User: An exposed phenylalanine sits on a helix of my target, a DUF2383 domain-containing protein from Bacillota.

The target is MSKDTLELLKECNAGCKSATNSMEQVQAYVKDSQLRKIIEQYNKEHILIGDECHKILDKAGETEKDPSPMAKTFSWISTEIKMMINDDEKKIADIMVDGCNMGIKALSRYLNEYKEADKESRNLTKKLIRLEQDFMNDLLGYL

My starting minibinder is MTLEELAEEMLRLLDRMAYLLQYYIFGPFGPDDGDIKEEIKEEFYEAHAEAAELKRMYEEAAQ

Co-folded model of the target and the binder:
Amino acid sequence: MSKDTLELLKECNAGCKSATNSMEQVQAYVKDSQLRKIIEQYNKEHILIGDECHKILDKAGETEKDPSPMAKTFSWISTEIKMMINDDEKKIADIMVDGCNMGIKALSRYLNEYKEADKESRNLTKKLIRLEQDFMNDLLGYL
Amino acid sequence: MTLEELAEEMLRLLDRMAYLLQYYIFGPFGPDDGDIKEEIKEEFYEAHAEAAELKRMYEEAAQ
Repeated sequence: MSKDTLELLKECNAGCKSATNSMEQVQAYVKDSQLRKIIEQYNKEHILIGDECHKILDKAGETEKDPSPMAKTFSWISTEIKMMINDDEKKIADIMVDGCNMGIKALSRYLNEYKEADKESRNLTKKLIRLEQDFMNDLLGYL
Repeated sequence: MTLEELAEEMLRLLDRMAYLLQYYIFGPFGPDDGDIKEEIKEEFYEAHAEAAELKRMYEEAAQ
């Protein structure tokens, strides 16, 4: 496994964990049944991609990378404050769309940085980017 | 501070944290820039601590 493949998989997996943490945090605030189903479905898809990354890393004898402590800290406090001030579902959609945009930007930069990553790791990362785009599209009506 | 003033300050601190986070992750830093990155990280966690305290005050005042 090349170094670039390893690093890309670690970032892809960390992105999935960050997304699932954020979605699970907002679930307590969701009132609309259709929005709840959307978030639940995308949470499951992130878990599946994260599990694929984990299996490859585990086979290679590599450790996973946790989400950035700063990013995790910001995500948690930002959601708690925003929901405390205004708990409507437009705020939930706003928070999730911001997360999707951040994920697309970060994952795209990793793809460009880790140019020697193998086809499988690049395809998983592109799959995650597409998932963030689809999630954002399904959230637009709730903004 | 009123609830509105607390909310406005917390949102300002979140904007500052978001800026510092993006600067830390995406800024034009090389291997020799560890000191400035550490300073950004310190400022981020200072803003977080202040936001967390204002959140506690908001929760108390809103009861």

How does the binder sit against it?

Reply: The binder's two helices flank that residue, target Phe74, along a largely nonpolar strip from Met70 to Ile85. Every structure and binding effect here is computed, not measured. Each mutant is compared with the reference, the best binder so far.

User: How would affinity compare with M10Y and F44Y?

Reply: Predicted affinity is far lower. Binder Met10 lies against target Ile81 and Met84, and Phe44 against Met70, Thr73 and Phe74. The mutant has no reliable placement, so its contacts cannot explain the loss.

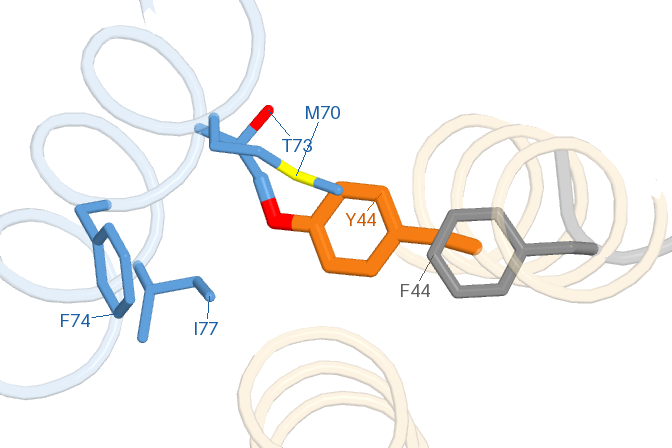
F44Y near target Met70, Thr73, Phe74 and Ile77, with the old side chain gray, the new orange and the target's residues blue. Here and below, any dashes link polar atoms that lie close in one sampled model; some don't hold up in repeat predictions, and the text doesn't count them.

User: Do E8A and I25M compromise binding?

Reply: No, they are a predicted improvement, and both carry forward. Neither first-helix position holds a steady contact beforehand, and the new Met25 only grazes target Ala106, which explains little.

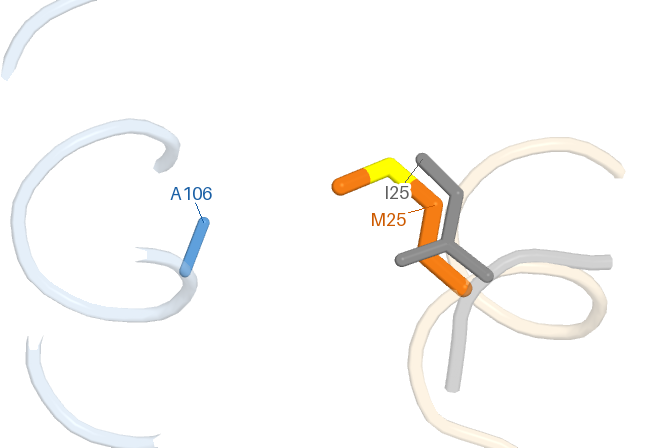
I25M beside target Ala106.

User: Is binding enhanced by L14I with A52L?

Reply: It is essentially unaltered in the model, so the reference stays. Binder Ile14 keeps the leucine's contacts with target Phe74, Ile77, Ser78 and Ile81 but loses Lys82. On the second helix, Leu52 newly reaches target Ile77, while Lys55 leaves target Ile81. Gains and losses may cancel.

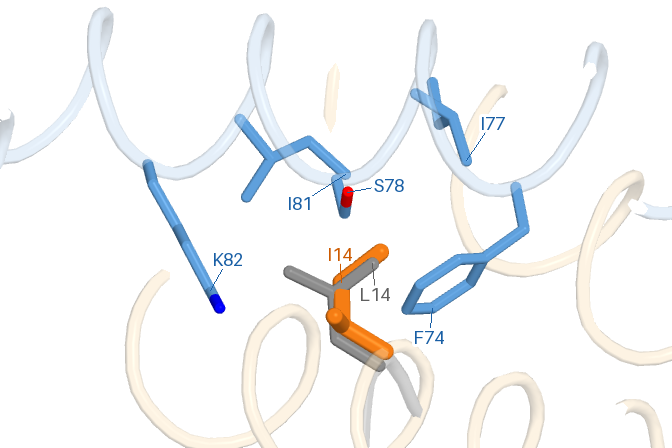
L14I among target Phe74, Ile77, Ser78, Ile81 and Lys82.

User: Should L14I with K41E bind worse?

Reply: No, it should bind better by the prediction, and both are kept. Binder Ile14 behaves as before, and Glu41 rests on target Met70 as the lysine does. The charge reversal may suit this lysine-bearing face, though no salt bridge appears and neither mutation is tested alone.

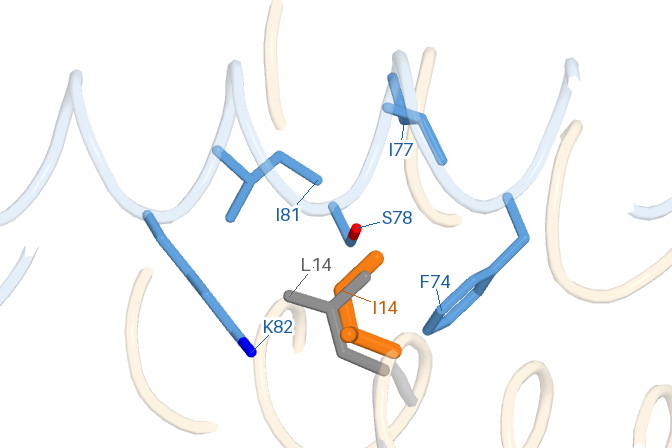
L14I with target Phe74, Ile77, Ser78, Ile81 and Lys82.

User: Would L11Y and L21I make it worse or better?

Reply: Worse, as modelled. Binder Tyr11 retains target Ile85, adds Lys82 and hydrogen-bonds to Lys91. Binder Ile21 holds target Met70 and Ala71 but loses Phe74, perhaps because isoleucine branches closer to the backbone than leucine. Binder Ile14 also slips off target Ile77.

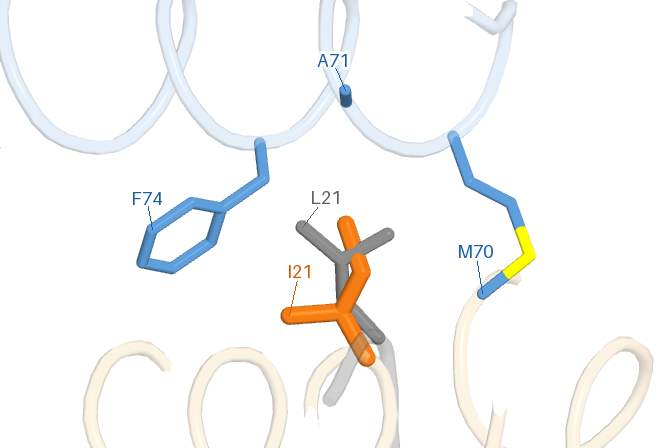
L21I near target Met70, Ala71 and Phe74.

User: Do M25V and Y45M tighten or loosen the complex?

Reply: They loosen the modelled complex. Binder position 25 has no steady contact in either this mutant or the reference. Binder Tyr45 covers target Met70 and Thr73, whereas methionine holds neither, suggesting that the broad ring matters.

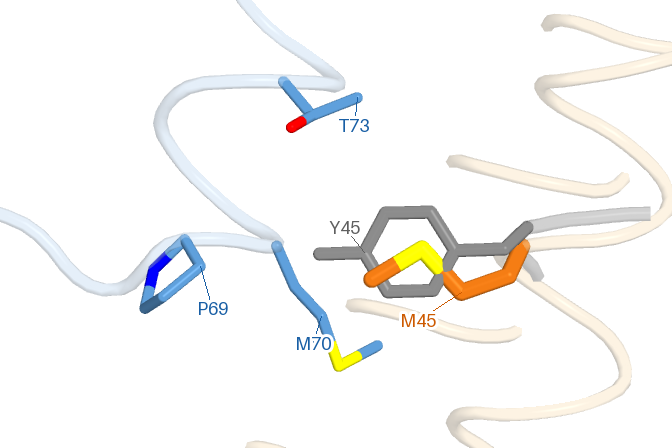
Y45M beside target Pro69, Met70 and Thr73.

User: Imagine L11Y with H48Y. How does affinity compare?

Reply: Predicted affinity is comparable, and the reference stands. Binder Tyr11 repeats its contacts, and Tyr48 lies on target Thr73 and Ile77 like the histidine. Binder Ile14 again loses target Ile77. This hints that L21I causes the earlier loss, unless H48Y compensates here.

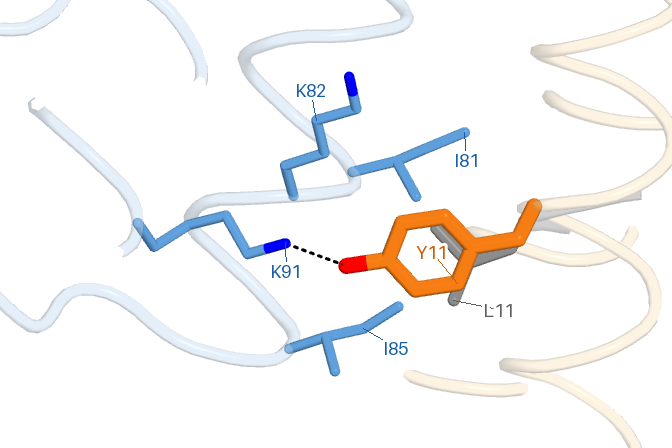
L11Y among target Ile81, Lys82, Ile85 and Lys91.

User: Do Y24M and Y58F compromise binding?

Reply: Yes, severely, in the prediction. Binder Met24 still touches target Met70, and Phe58 still touches target Met84. A ring and both hydroxyls are gone, but the unchanged partners leave the drop unexplained.

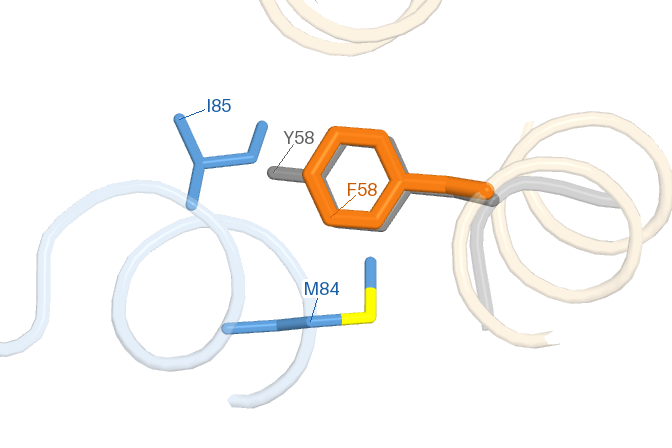
Y58F beside target Met84 and Ile85.

User: Is binding enhanced by M25R with Y58F?

Reply: No, computed binding is diminished. Binder Arg25 only brushes target Ala106 and Tyr110, and its charge may be unwelcome near target Arg109. Binder Phe58 keeps target Met84. Both mutants carrying Y58F lose ground, which casts suspicion on it without isolating it.

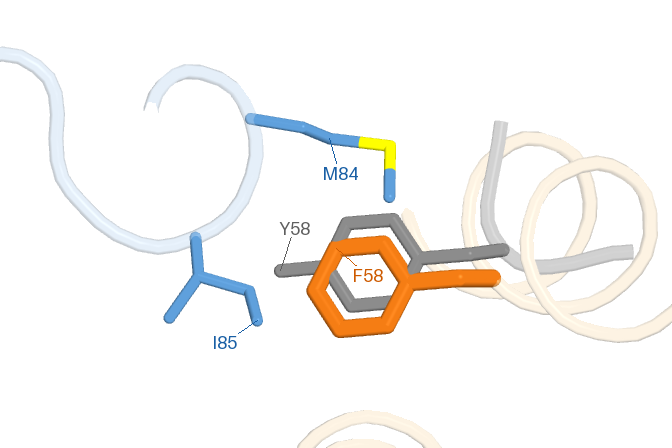
Y58F with target Met84 and Ile85.

User: Should F26Y with F44Y bind worse?

Reply: Yes, it is expected to bind worse. Binder Tyr26 keeps target Ala106 and Arg109. Binder Tyr44 gains hydrogen bonds to target Thr73 and the backbone of Met70 and Phe74, but Ile14 loses target Ile77 and Tyr45 loses target Thr73. Fitting in the hydroxyl may disturb the surrounding packing.

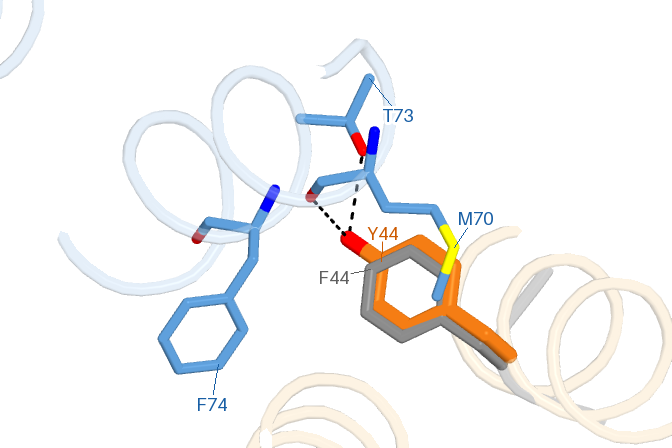
F44Y against target Met70, Thr73 and Phe74.

User: Would M17L and A51W make it worse or better?

Reply: Far worse, by the prediction. In the reference, binder Met17 rests on target Phe74 and Ile77, and Ala51 just reaches target Ile81. A branched leucine or bulky tryptophan could crowd that space, but the mutant has no dependable pose to show it.

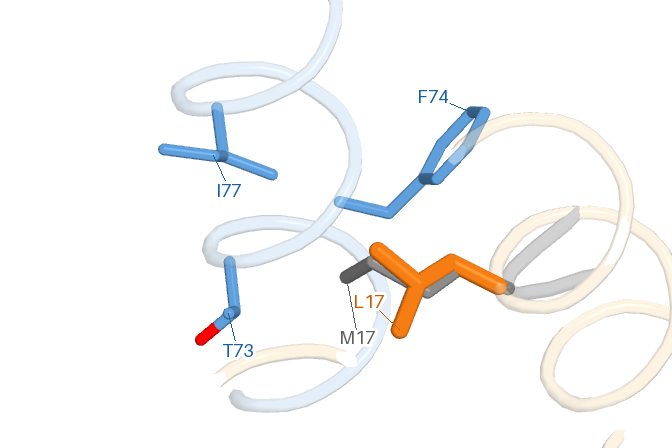
M17L laid onto the earlier design's pose, near target Thr73, Phe74 and Ile77.

User: Do F26D and E41M tighten or loosen the complex?

Reply: They greatly loosen the modelled complex. Binder Asp26 forms a salt bridge with target Arg109 but gives up the phenylalanine's contact with target Ala106. Binder Met41 still touches target Met70, without the negative charge. An exposed ion pair may be poor payment for aromatic packing, though either mutation could be responsible.

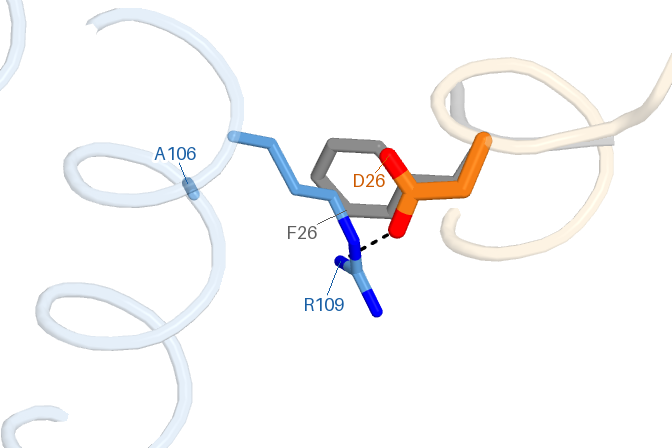
F26D near target Ala106 and Arg109.

User: How would affinity compare with L11W and M17I?

Reply: Computed affinity is much lower. Binder Trp11 leaves target Ile85 for Lys82 and Lys91. Binder Ile17 keeps target Phe74 but loses Ile77, and Ile14 loses both. The nonpolar center appears to come apart.

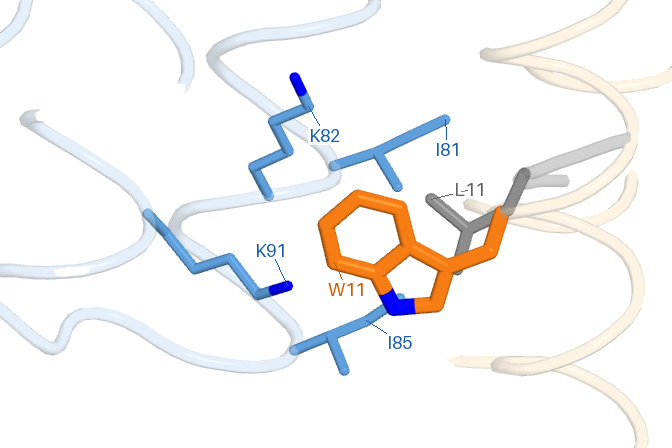
L11W among target Ile81, Lys82, Ile85 and Lys91.

User: Does F44M alone compromise binding?

Reply: Yes, the predicted loss is large. Binder Met44 retains target Met70 but loses Thr73 and Phe74, and Ile14 pulls away from target Phe74 and Ile77. This single mutation suggests that the ring supports packing across both binder helices.

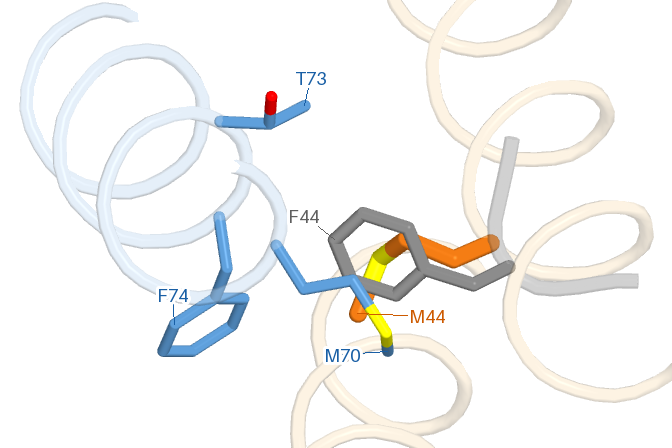
F44M beside target Met70, Thr73 and Phe74.

User: Is binding enhanced by P28D with A47E?

Reply: Yes, predicted binding is enhanced, and both carry forward. Binder position 28 is in the loop and 47 in the second helix, and neither has a steady target contact before or after. Overall charge or binder conformation might contribute, but the contacts offer no explanation.

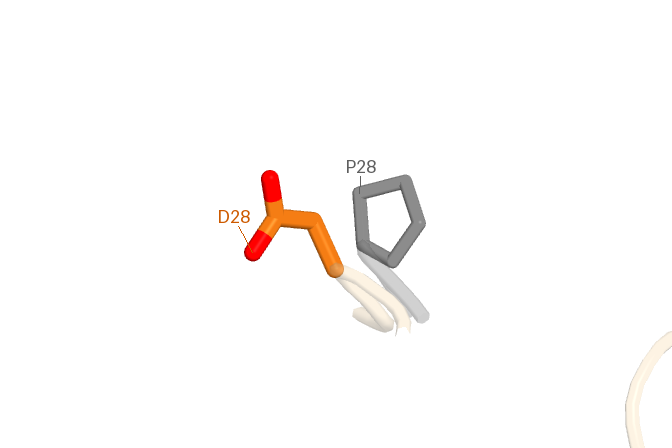
P28D, with no target residue close enough to draw.

User: Should A18K bind worse?

Reply: No, it is expected to bind better, and it is kept. Binder Lys18 preserves the alanine's contact with target Phe74 and adds a salt bridge to target Asp98, although Gln22 loses target Met102. Lysine probably fits because its hydrocarbon stem can lie against the ring while its charged tip reaches the acid.

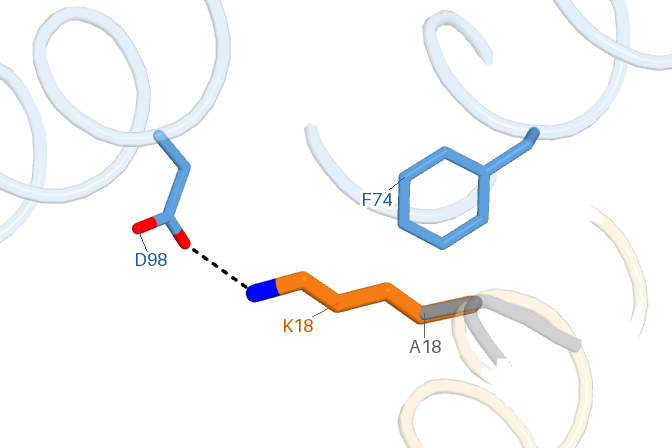
A18K with target Phe74 and Asp98.

User: Which design is best overall, and what does this target want?

Reply: The best carries E8A, L14I, A18K, I25M, P28D, K41E and A47E. It is predicted to bind far better than the start, with a confidently modelled interface.

Its sequence is MTLEELAAEMLRLIDRMKYLLQYYMFGDFGPDDGDIKEEIEEEFYEEHAEAAELKRMYEEAAQ

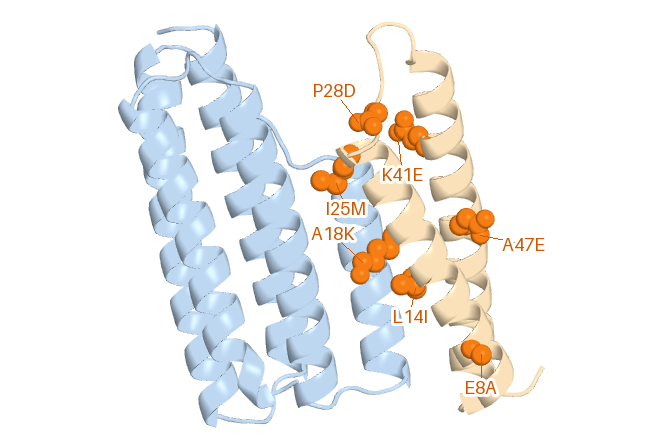
The final complex, with the target pale blue, the binder pale orange and side chains that differ from the start as orange spheres.

Reply: The predictions favor close nonpolar packing around target Phe74 and Ile77, from binder Ile14, Met17, Leu21 and especially Phe44. They favor binder Tyr24 and Tyr45 over target Met70, and Phe26 against target Ala106 and Arg109. At the strip's other end, binder Met10, Leu11 and Tyr58 cover target Ile81, Met84 and Ile85.

Charge is favored where packing survives, most clearly with binder Lys18 reaching target Asp98, and more tentatively with acids at binder positions 28, 41 and 47. The predictions disfavor replacing interface rings with methionine or aspartate, adding a hydroxyl at binder position 44, and branching at position 17, though only F44M is isolated among these. A new hydrogen bond or salt bridge does not appear to make up for lost packing.